The target is large ribosomal subunit protein eL20 from Thermoproteus, possibly a single domain of it.

Target sequence: MAAPRLYLVSGSFKLKNGETVKFKKYVTATKPYEAVQKVFELIGSNHKVKRGQIRIDRVEEAPIDEAPDEIKALVYIDRIIAY

Starting nanobody (VHH), numbered sequentially along the chain: QVQLQESGGGLVQAGGSLRLSCAASGRDFSKYDMGWYRQAPGKEREFVATIFTIGGASYADSVKGRFTISRDNAKNTVYLQMNSLKPEDTAVYYCAAMNSGRDFTPINNPRSYDYWGQGTQVTVSS

This is the structural model for those sequences.
């Protein structure tokens, strides 16, 4: 099983009132496509927006050693479970 | 705690350039995403740009291609290079910081930012 990586996904989506939300989100994934799919699912479930209303601007791998401590903890938990 | 102080504002003719600086004091500057906002008289504070701790930046559509945000973690400073300035860029420019570890963060919402500078005036004459 490939070890998960950490991605920072940034982009935007439009609310029903016309406001645009620009966002960033850290996600764990094995590849960039999976990270994007997780973000689509998160935004769709939490904000009732369709995938066509969501734009992904950037997907970057975040080195674990540079990640915020709260995010590092999630990555370490994932690795423990995999063993 | 982080304290922020902007500088570099001033009066410039349309088409000109300015570079804003924001000096941060306090611990762990490298753990903050840094942003620039601006506020024209009678308007709400408007998102300009954010630069993330791991690199990469996001820009308001109105400034994309003309403004560049950058950071120097060794100097605890964030910069905004503003080129091709227009009269509609006239505003007080604010530096802001938010903890980069916050999950799902609306970077163009001022309420996401925990620390703010006092602002520097930029005036673009036509």
């Amino acid at each position: 099983m490939a070890a998960p990586r950490l991605y920072l996904v940034s982009g935007s989506f439009k609310l029903k009132n016309g406001e645009t939300v620009k966002f960033k989100k850290y996600v764990t994934a094995t590849k960039p496509y999976e990270a994007v799919q997780k973000v689509f699912e998160l935004i769709g479930s939490n904000h009732k927006v369709k995938r066509g209303q969501i734009r992904i601007d950037r997907v970057e791998e975040a080195p674990i050693d540079e990640a915020p401590d709260e995010i590092k903890a999630l990555v370490y938990i994932d690795r423990i479970i995999a063993y | 705690q982080v304290q922020l102080q902007e500088s570099g504002g001033g009066l410039v003719q349309a088409g000109g350039s300015l570079r804003l600086s924001c000096a941060a004091s306090g611990r762990d500057f490298s753990k903050y995403d840094m942003g620039w906002y601006r506020q024209a008289p009678g308007k709400e504070r408007e998102f300009v740009a954010t630069i993330f701790t791991i690199g990469g930046a996001s820009y308001a559509d109105s400034v994309k291609g003309r403004f560049t945000i950058s950071r120097d973690n060794a100097k605890n400073t964030v910069y905004l290079q503003m080129n091709s300035l227009k009269p509609e860029d006239t505003a007080v420019y604010y530096c802001a910081a938010m903890n980069s570890g916050r999950d799902f963060t609306p970077i163009n919402n001022p309420r996401s930012y925990d620390y703010w500078g006092q602002g520097t005036q930029v005036t673009v004459s036509s």

Every structure and binding effect described here is a computational prediction, not a measurement.

Step 1, D33W+F52D, sharply decreases predicted affinity relative to the starting design, which serves as the baseline. There, Asp33 in CDR1 forms a salt bridge with target Lys24, and Phe52 in CDR2 rests against target Leu8, Ser10 and Lys24. The variant cannot be placed reliably on the target, plausibly because it gives up both a charge pair and an aromatic contact.

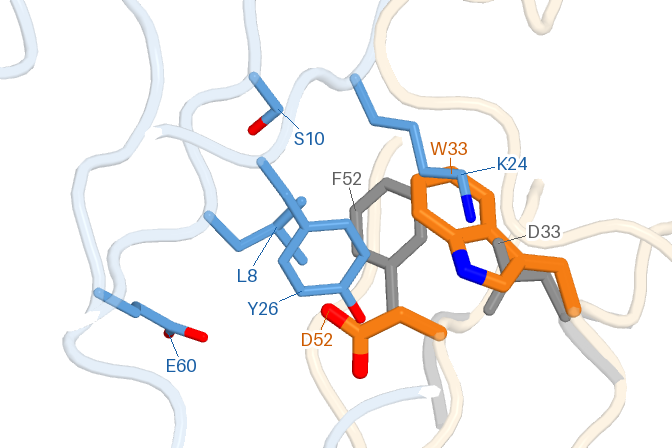
D33W+F52D overlaid on the baseline pose near target Leu8, Ser10 and Lys24, with old side chains gray, new ones orange and target residues blue. These views use one predicted model apiece and draw its polar contacts as dashes; the description keeps to bonds found in a majority of the models.

Step 2, F52N+F104G, ranks far lower. Besides losing the Phe52 ring, the binder loses Phe104 in CDR3, which nestles among target Phe13, Phe23, Lys25, Ile43 and His47. No dependable pose emerges, and the likely cause is the removal of two large hydrophobic surfaces.

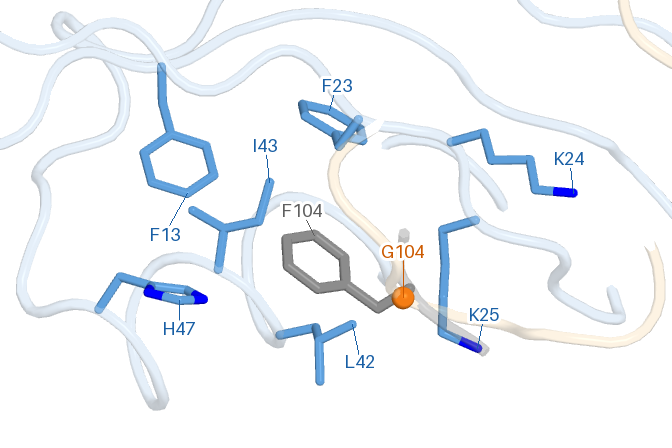
F104G overlaid on the baseline pose among target Phe13, Phe23, Ile43 and His47.

In step 3, S100M+I107W, predicted affinity is much lower. In the baseline's CDR3, Ser100 makes a backbone hydrogen bond to target Lys24, while Ile107 pairs backbones with target Lys22 and lies against both lysines. Bulkier side chains may crowd this target strand, though the variant's placement is too uncertain to tell.

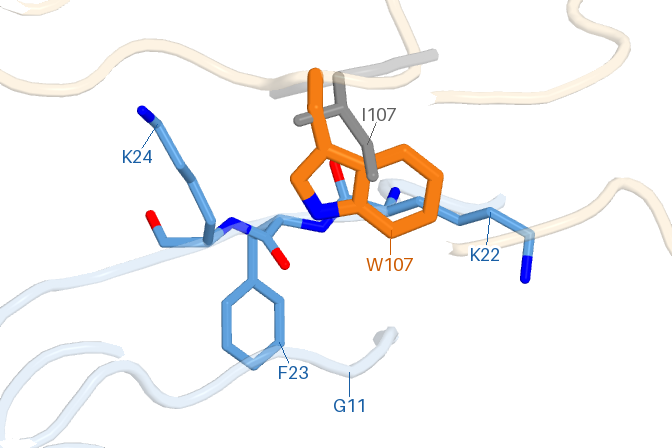
I107W overlaid on the baseline pose beside target Lys22, Phe23 and Lys24.

Step 4, I107Q+N108D, is expected to reduce affinity greatly and yields no trustworthy pose. Binder Asn108 hydrogen-bonds to the backbone of target Thr20 and Lys22. Aspartate cannot donate hydrogen bonds as the amide does, and glutamine makes position 107 more polar, so either could be responsible.

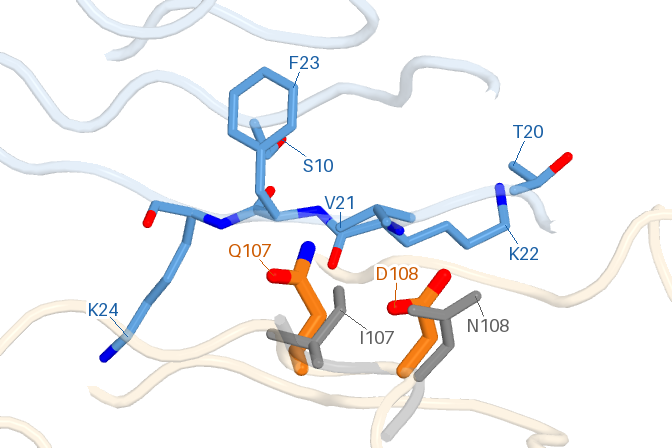
I107Q+N108D overlaid on the baseline pose along target Thr20 to Lys24.

With G56Y+I107W in step 5, predicted affinity decreases steeply. Gly56 in CDR2 only grazes target Arg58 and Glu60, and the variant's own contacts are uncertain. Suspicion falls on the tryptophan shared with step 3, but neither step isolates it.

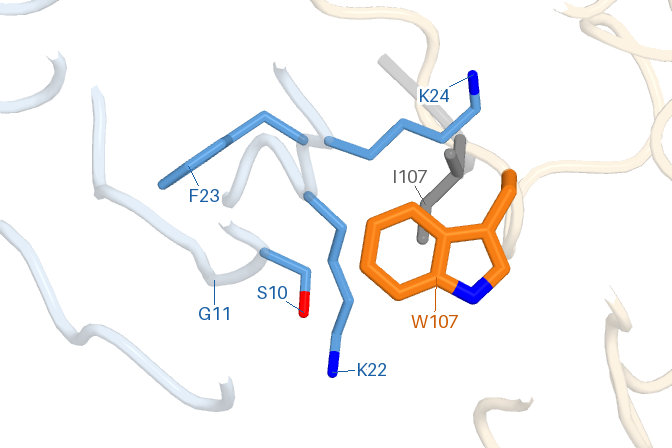
I107W near target Ser10, Gly11 and Lys22 to Lys24.

Step 6, S58E+T105S, ranks much lower and has no reliable placement. Ser58 in CDR2 hardly reaches target Lys22, whereas Thr105 in CDR3 pairs backbones with target Lys24 and leans against it. Threonine's branching may help hold an extended strand, although the new glutamate could also interfere.

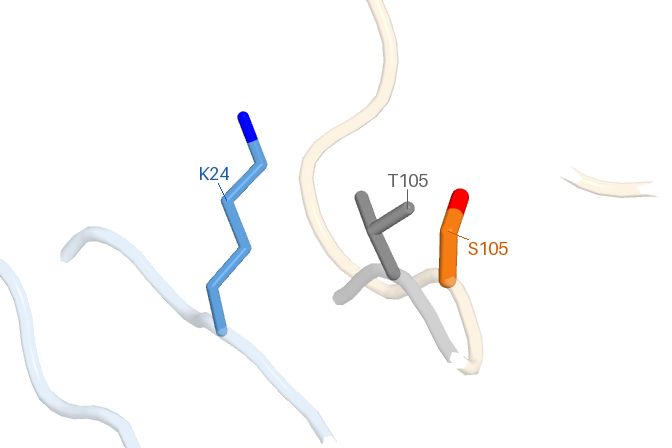
T105S overlaid on the baseline pose next to target Lys24.

For step 7, I107V+N108K, predicted affinity is far lower, again without a credible pose. Valine shortens the binder side chain lying on target Lys22 and Lys24. Lysine replaces the amide that bonds to the target backbone, and its charge may be unwelcome beside target Lys22.

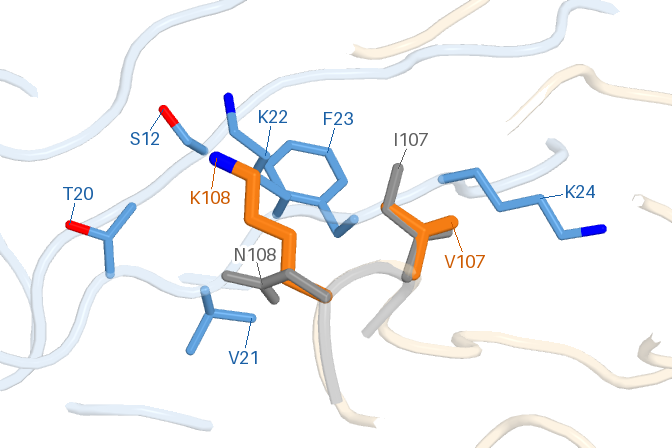
I107V+N108K overlaid on the baseline pose near target Thr20, Lys22 and Lys24.

Step 8, R102D+T105V, strongly decreases predicted affinity. Arg102 in CDR3 merely brushes target Lys24, and valine keeps the shape of binder Thr105 while dropping its hydroxyl. These contacts do not explain so large an effect, and the variant's pose is unresolved.

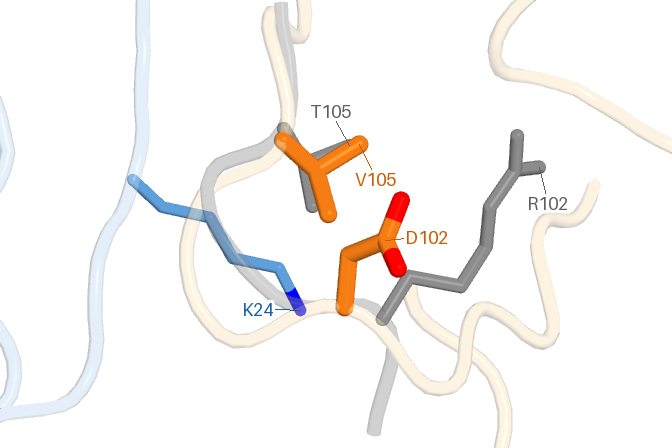
R102D+T105V overlaid on the baseline pose around target Lys24.

In step 9, I54V+S100A, predicted affinity increases. In CDR2, Ile54 touches target Leu8 and Ala62; Val54 keeps both and adds target Tyr26 and Glu66. Binder Ala100 retains the backbone hydrogen bond to target Lys24, which needs no serine hydroxyl. Smaller side chains may let the loops settle closer, though neither mutation can be credited alone. Both enter the baseline.

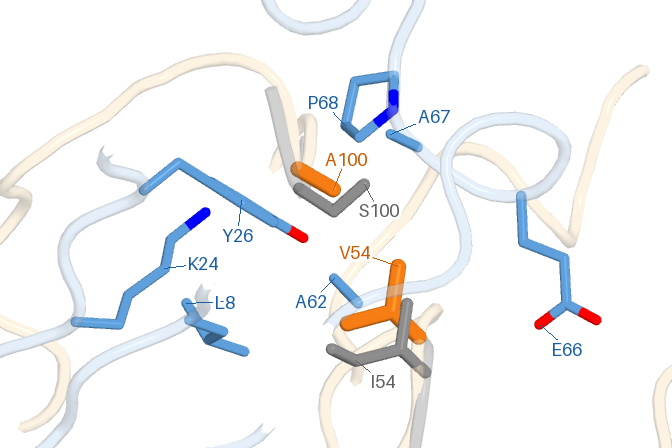
I54V+S100A with target Leu8, Lys24, Tyr26, Ala62 and Glu66.

Step 10, D28S+P106I, is expected to enhance affinity. Position 28 in CDR1 has no lasting target contact before or after. In CDR3, Pro106 only skims target Val21 and Lys22, whereas Ile106 sits against Val21. This hydrophobic contact and isoleucine's preference for strands may explain the gain, though D28S could contribute. Binder Val54 loses its contact with target Glu66. Both mutations are carried into the new baseline.

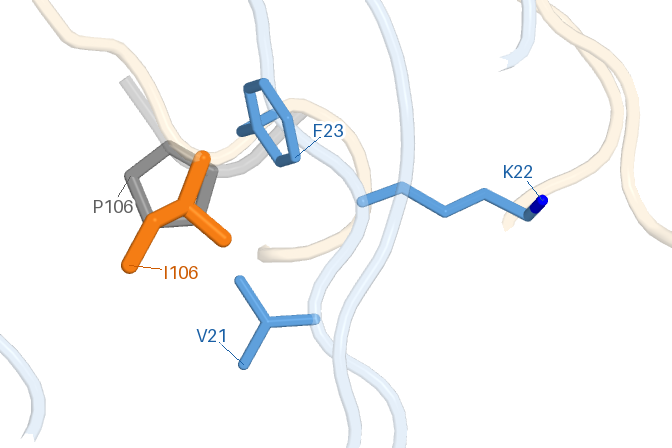
P106I beside target Val21, Lys22 and Phe23.

Step 11, N99L+A100F, ranks lower. In CDR3, Leu99 loses Asn99's faint contact with target Glu70, and Phe100 trades the backbone bond to target Lys24 for contacts with target Tyr26, Ala67 and Pro68. Binder Arg102 switches its backbone bond from target Lys24 to Lys25, and binder Asp103 loses its salt bridge to that Lys25. The ring appears to gain its contacts by displacing the loop.

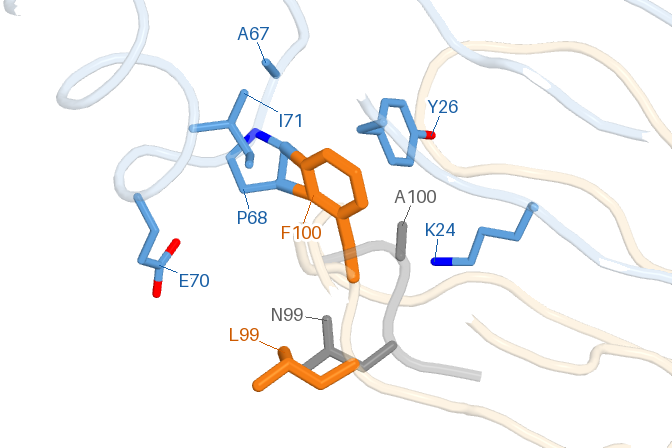
N99L+A100F near target Lys24, Tyr26, Ala67, Pro68 and Glu70.

With F104K+I106W in step 12, predicted affinity is much lower. Binder Lys104 still touches target Lys25 but loses target Phe23, Ile43 and His47, and binder Arg102 loses its bond to target Lys24. Binder Trp106 still meets target Val21, so the likelier cause is a charge placed at a largely hydrophobic patch.

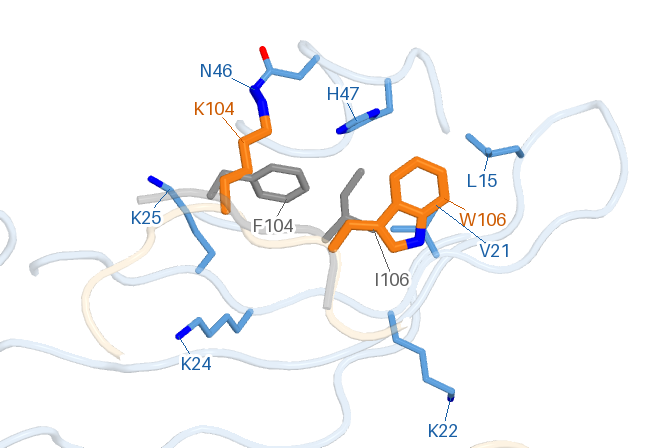
F104K+I106W with target Val21, Lys25, Asn46 and His47.

Step 13, G101R+I107Y, decreases predicted affinity. In CDR3, Arg101 forms a salt bridge with target Asp69 where glycine made only glancing contacts, and Tyr107 preserves the isoleucine's interactions. Binder Asp103 gains a backbone bond to target Tyr26. However, target Lys22 loses its hydrogen bond with binder Tyr59 and its salt bridge with framework Asp61, and binder Arg102 releases target Lys24. These losses seem to outweigh the gains.

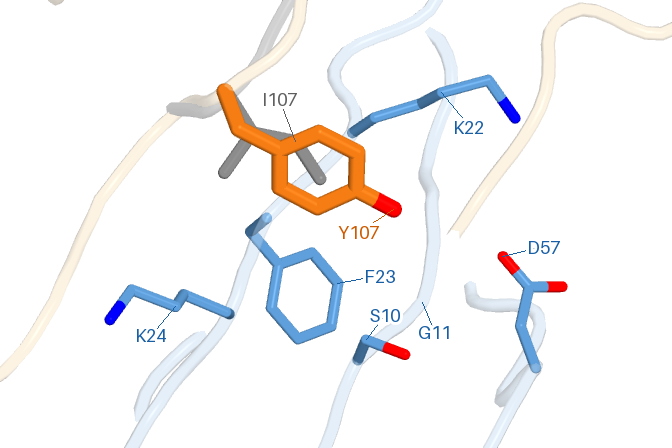
I107Y beside target Ser10, Lys22, Phe23 and Lys24.

Step 14, D33P+F104Y, ranks far lower, with no well-defined pose. Proline removes the salt bridge to target Lys24 and constrains the CDR1 backbone. Tyrosine adds a hydroxyl that may fit poorly against target Phe23 and Ile43. The two effects cannot be separated.

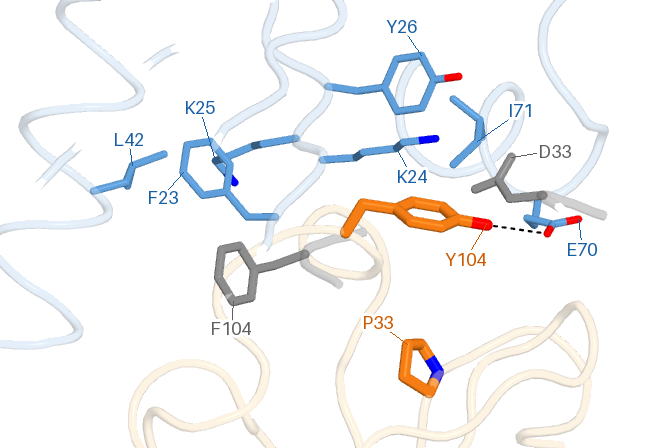
D33P+F104Y with target Phe23, Lys24, Lys25 and Leu42.

In step 15, I107V+N108D is expected to reduce affinity severely. Binder Ile107 lies along target Lys22, Phe23 and Lys24, with binder Asn108 bonding to the adjoining target backbone. As in steps 4 and 7, changing both leaves no reliable pose, suggesting that even similar shapes cannot stand in for this pair.

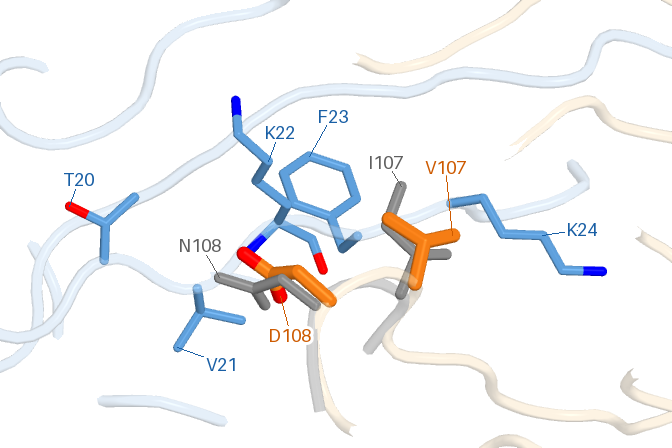
I107V+N108D overlaid on the baseline pose along target Thr20 to Lys24.

For step 16, R102L+F104M, predicted affinity is lower. Binder Leu102 reaches target Glu70, Ile71 and Leu74, and its backbone bond moves from target Lys24 to Lys25. Binder Met104 stays on the hydrophobic patch, exchanging target His47 for Leu42. The cost may lie nearby: binder Ala100 loses its bond to target Lys24, and binder Asp103 its salt bridge to target Lys25.

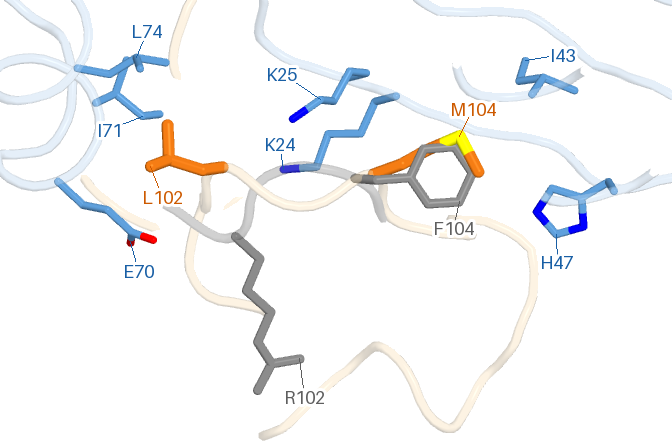
R102L+F104M near target Lys25, Ile43, His47, Ile71 and Leu74.

With D103L+I107E in step 17, predicted affinity decreases. Binder Leu103 swaps the salt bridge to target Lys25 for a backbone bond with target Tyr26 and contact with target Ile71. Binder Glu107 stays paired with target Lys22 and adds hydrogen bonds to the neighboring target backbone. That apparently fails to compensate, as binder Phe52, Val54 and Ala100 also lose interactions with target Ser10, Leu8 and Lys24, respectively.

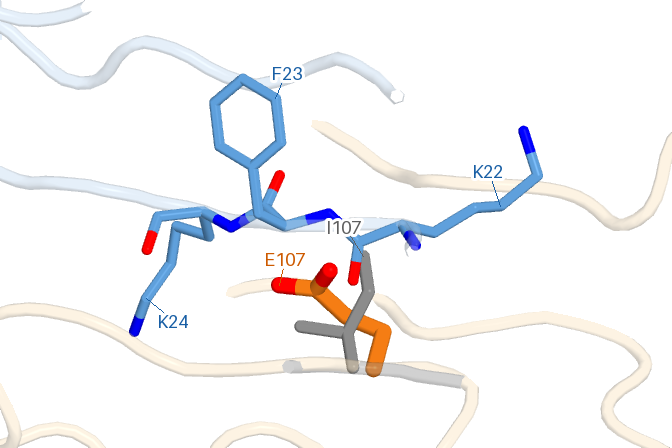
I107E alongside target Lys22, Phe23 and Lys24.

Step 18, N99L+F104N, ranks lower. Binder position 99 remains peripheral. Binder Asn104 hydrogen-bonds to target Asn46 but leaves target Phe23, Ile43 and His47, while binder Arg102 loses its bond to target Lys24. A polar contact seems a poor substitute for the ring.

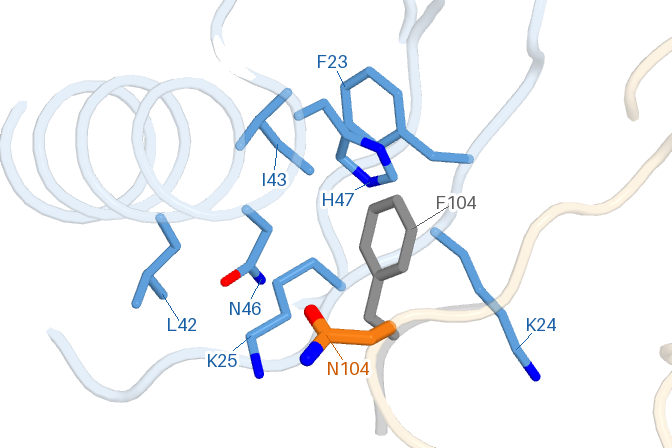
F104N among target Phe23, Lys25, Ile43, Asn46 and His47.

In step 19, F52Y+Y59Q, predicted affinity is essentially unchanged, and the baseline is kept. In CDR2, Tyr52 still covers target Leu8 and Lys24, though not Ser10, and Gln59 keeps the backbone bond to target Lys22. Preserving the ring at 52 and the backbone contact at 59 probably accounts for the tolerance.

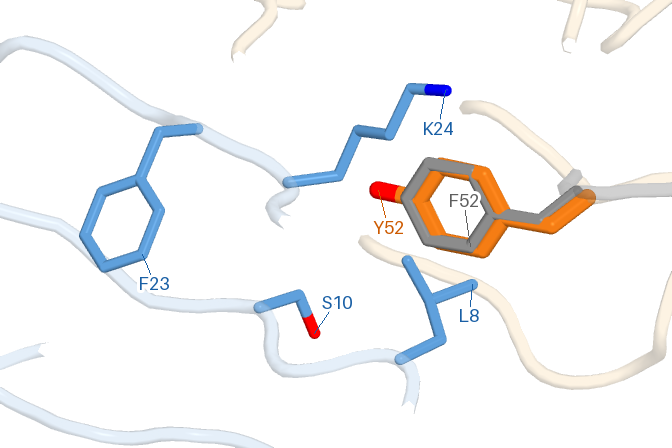
F52Y with target Leu8, Ser10, Phe23 and Lys24.

The best design overall is that of step 10, carrying D28S+I54V+S100A+P106I. It ranks far higher than the start, and its interface is predicted with moderate confidence.

Final sequence: QVQLQESGGGLVQAGGSLRLSCAASGRSFSKYDMGWYRQAPGKEREFVATIFTVGGASYADSVKGRFTISRDNAKNTVYLQMNSLKPEDTAVYYCAAMNAGRDFTIINNPRSYDYWGQGTQVTVSS

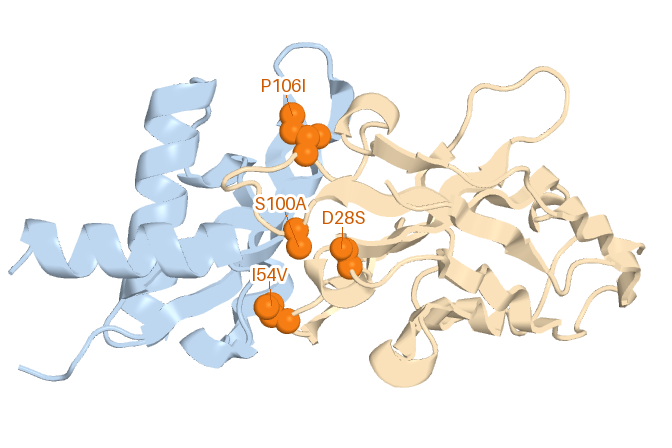
The final complex, with the target pale blue, the binder pale orange and the side chains of D28S+I54V+S100A+P106I as orange spheres.

The predictions favor a binder whose CDR3 runs along the target strand from Thr20 to Lys25, held by backbone pairing at binder Thr105 and Ile107 and by the amide of binder Asn108. They favor phenylalanine at binder position 104, against target Phe23, Ile43 and His47, and an aromatic ring at binder position 52, over target Leu8. Acidic side chains at binder positions 33, 61 and 103 complement target Lys24, Lys22 and Lys25, respectively.

Because mutations come in pairs, single-position preferences are inferences. On the binder, the predictions lean toward compact Val54 and Ala100 and a hydrophobic Ile106, with some freedom at 59. They argue against bulky residues at 100 and 107, polar or charged residues at 104, replacing Asp33 or the Ile107 and Asn108 pair, and adding peripheral contacts at the expense of the hydrogen bonds and salt bridges along the target strand.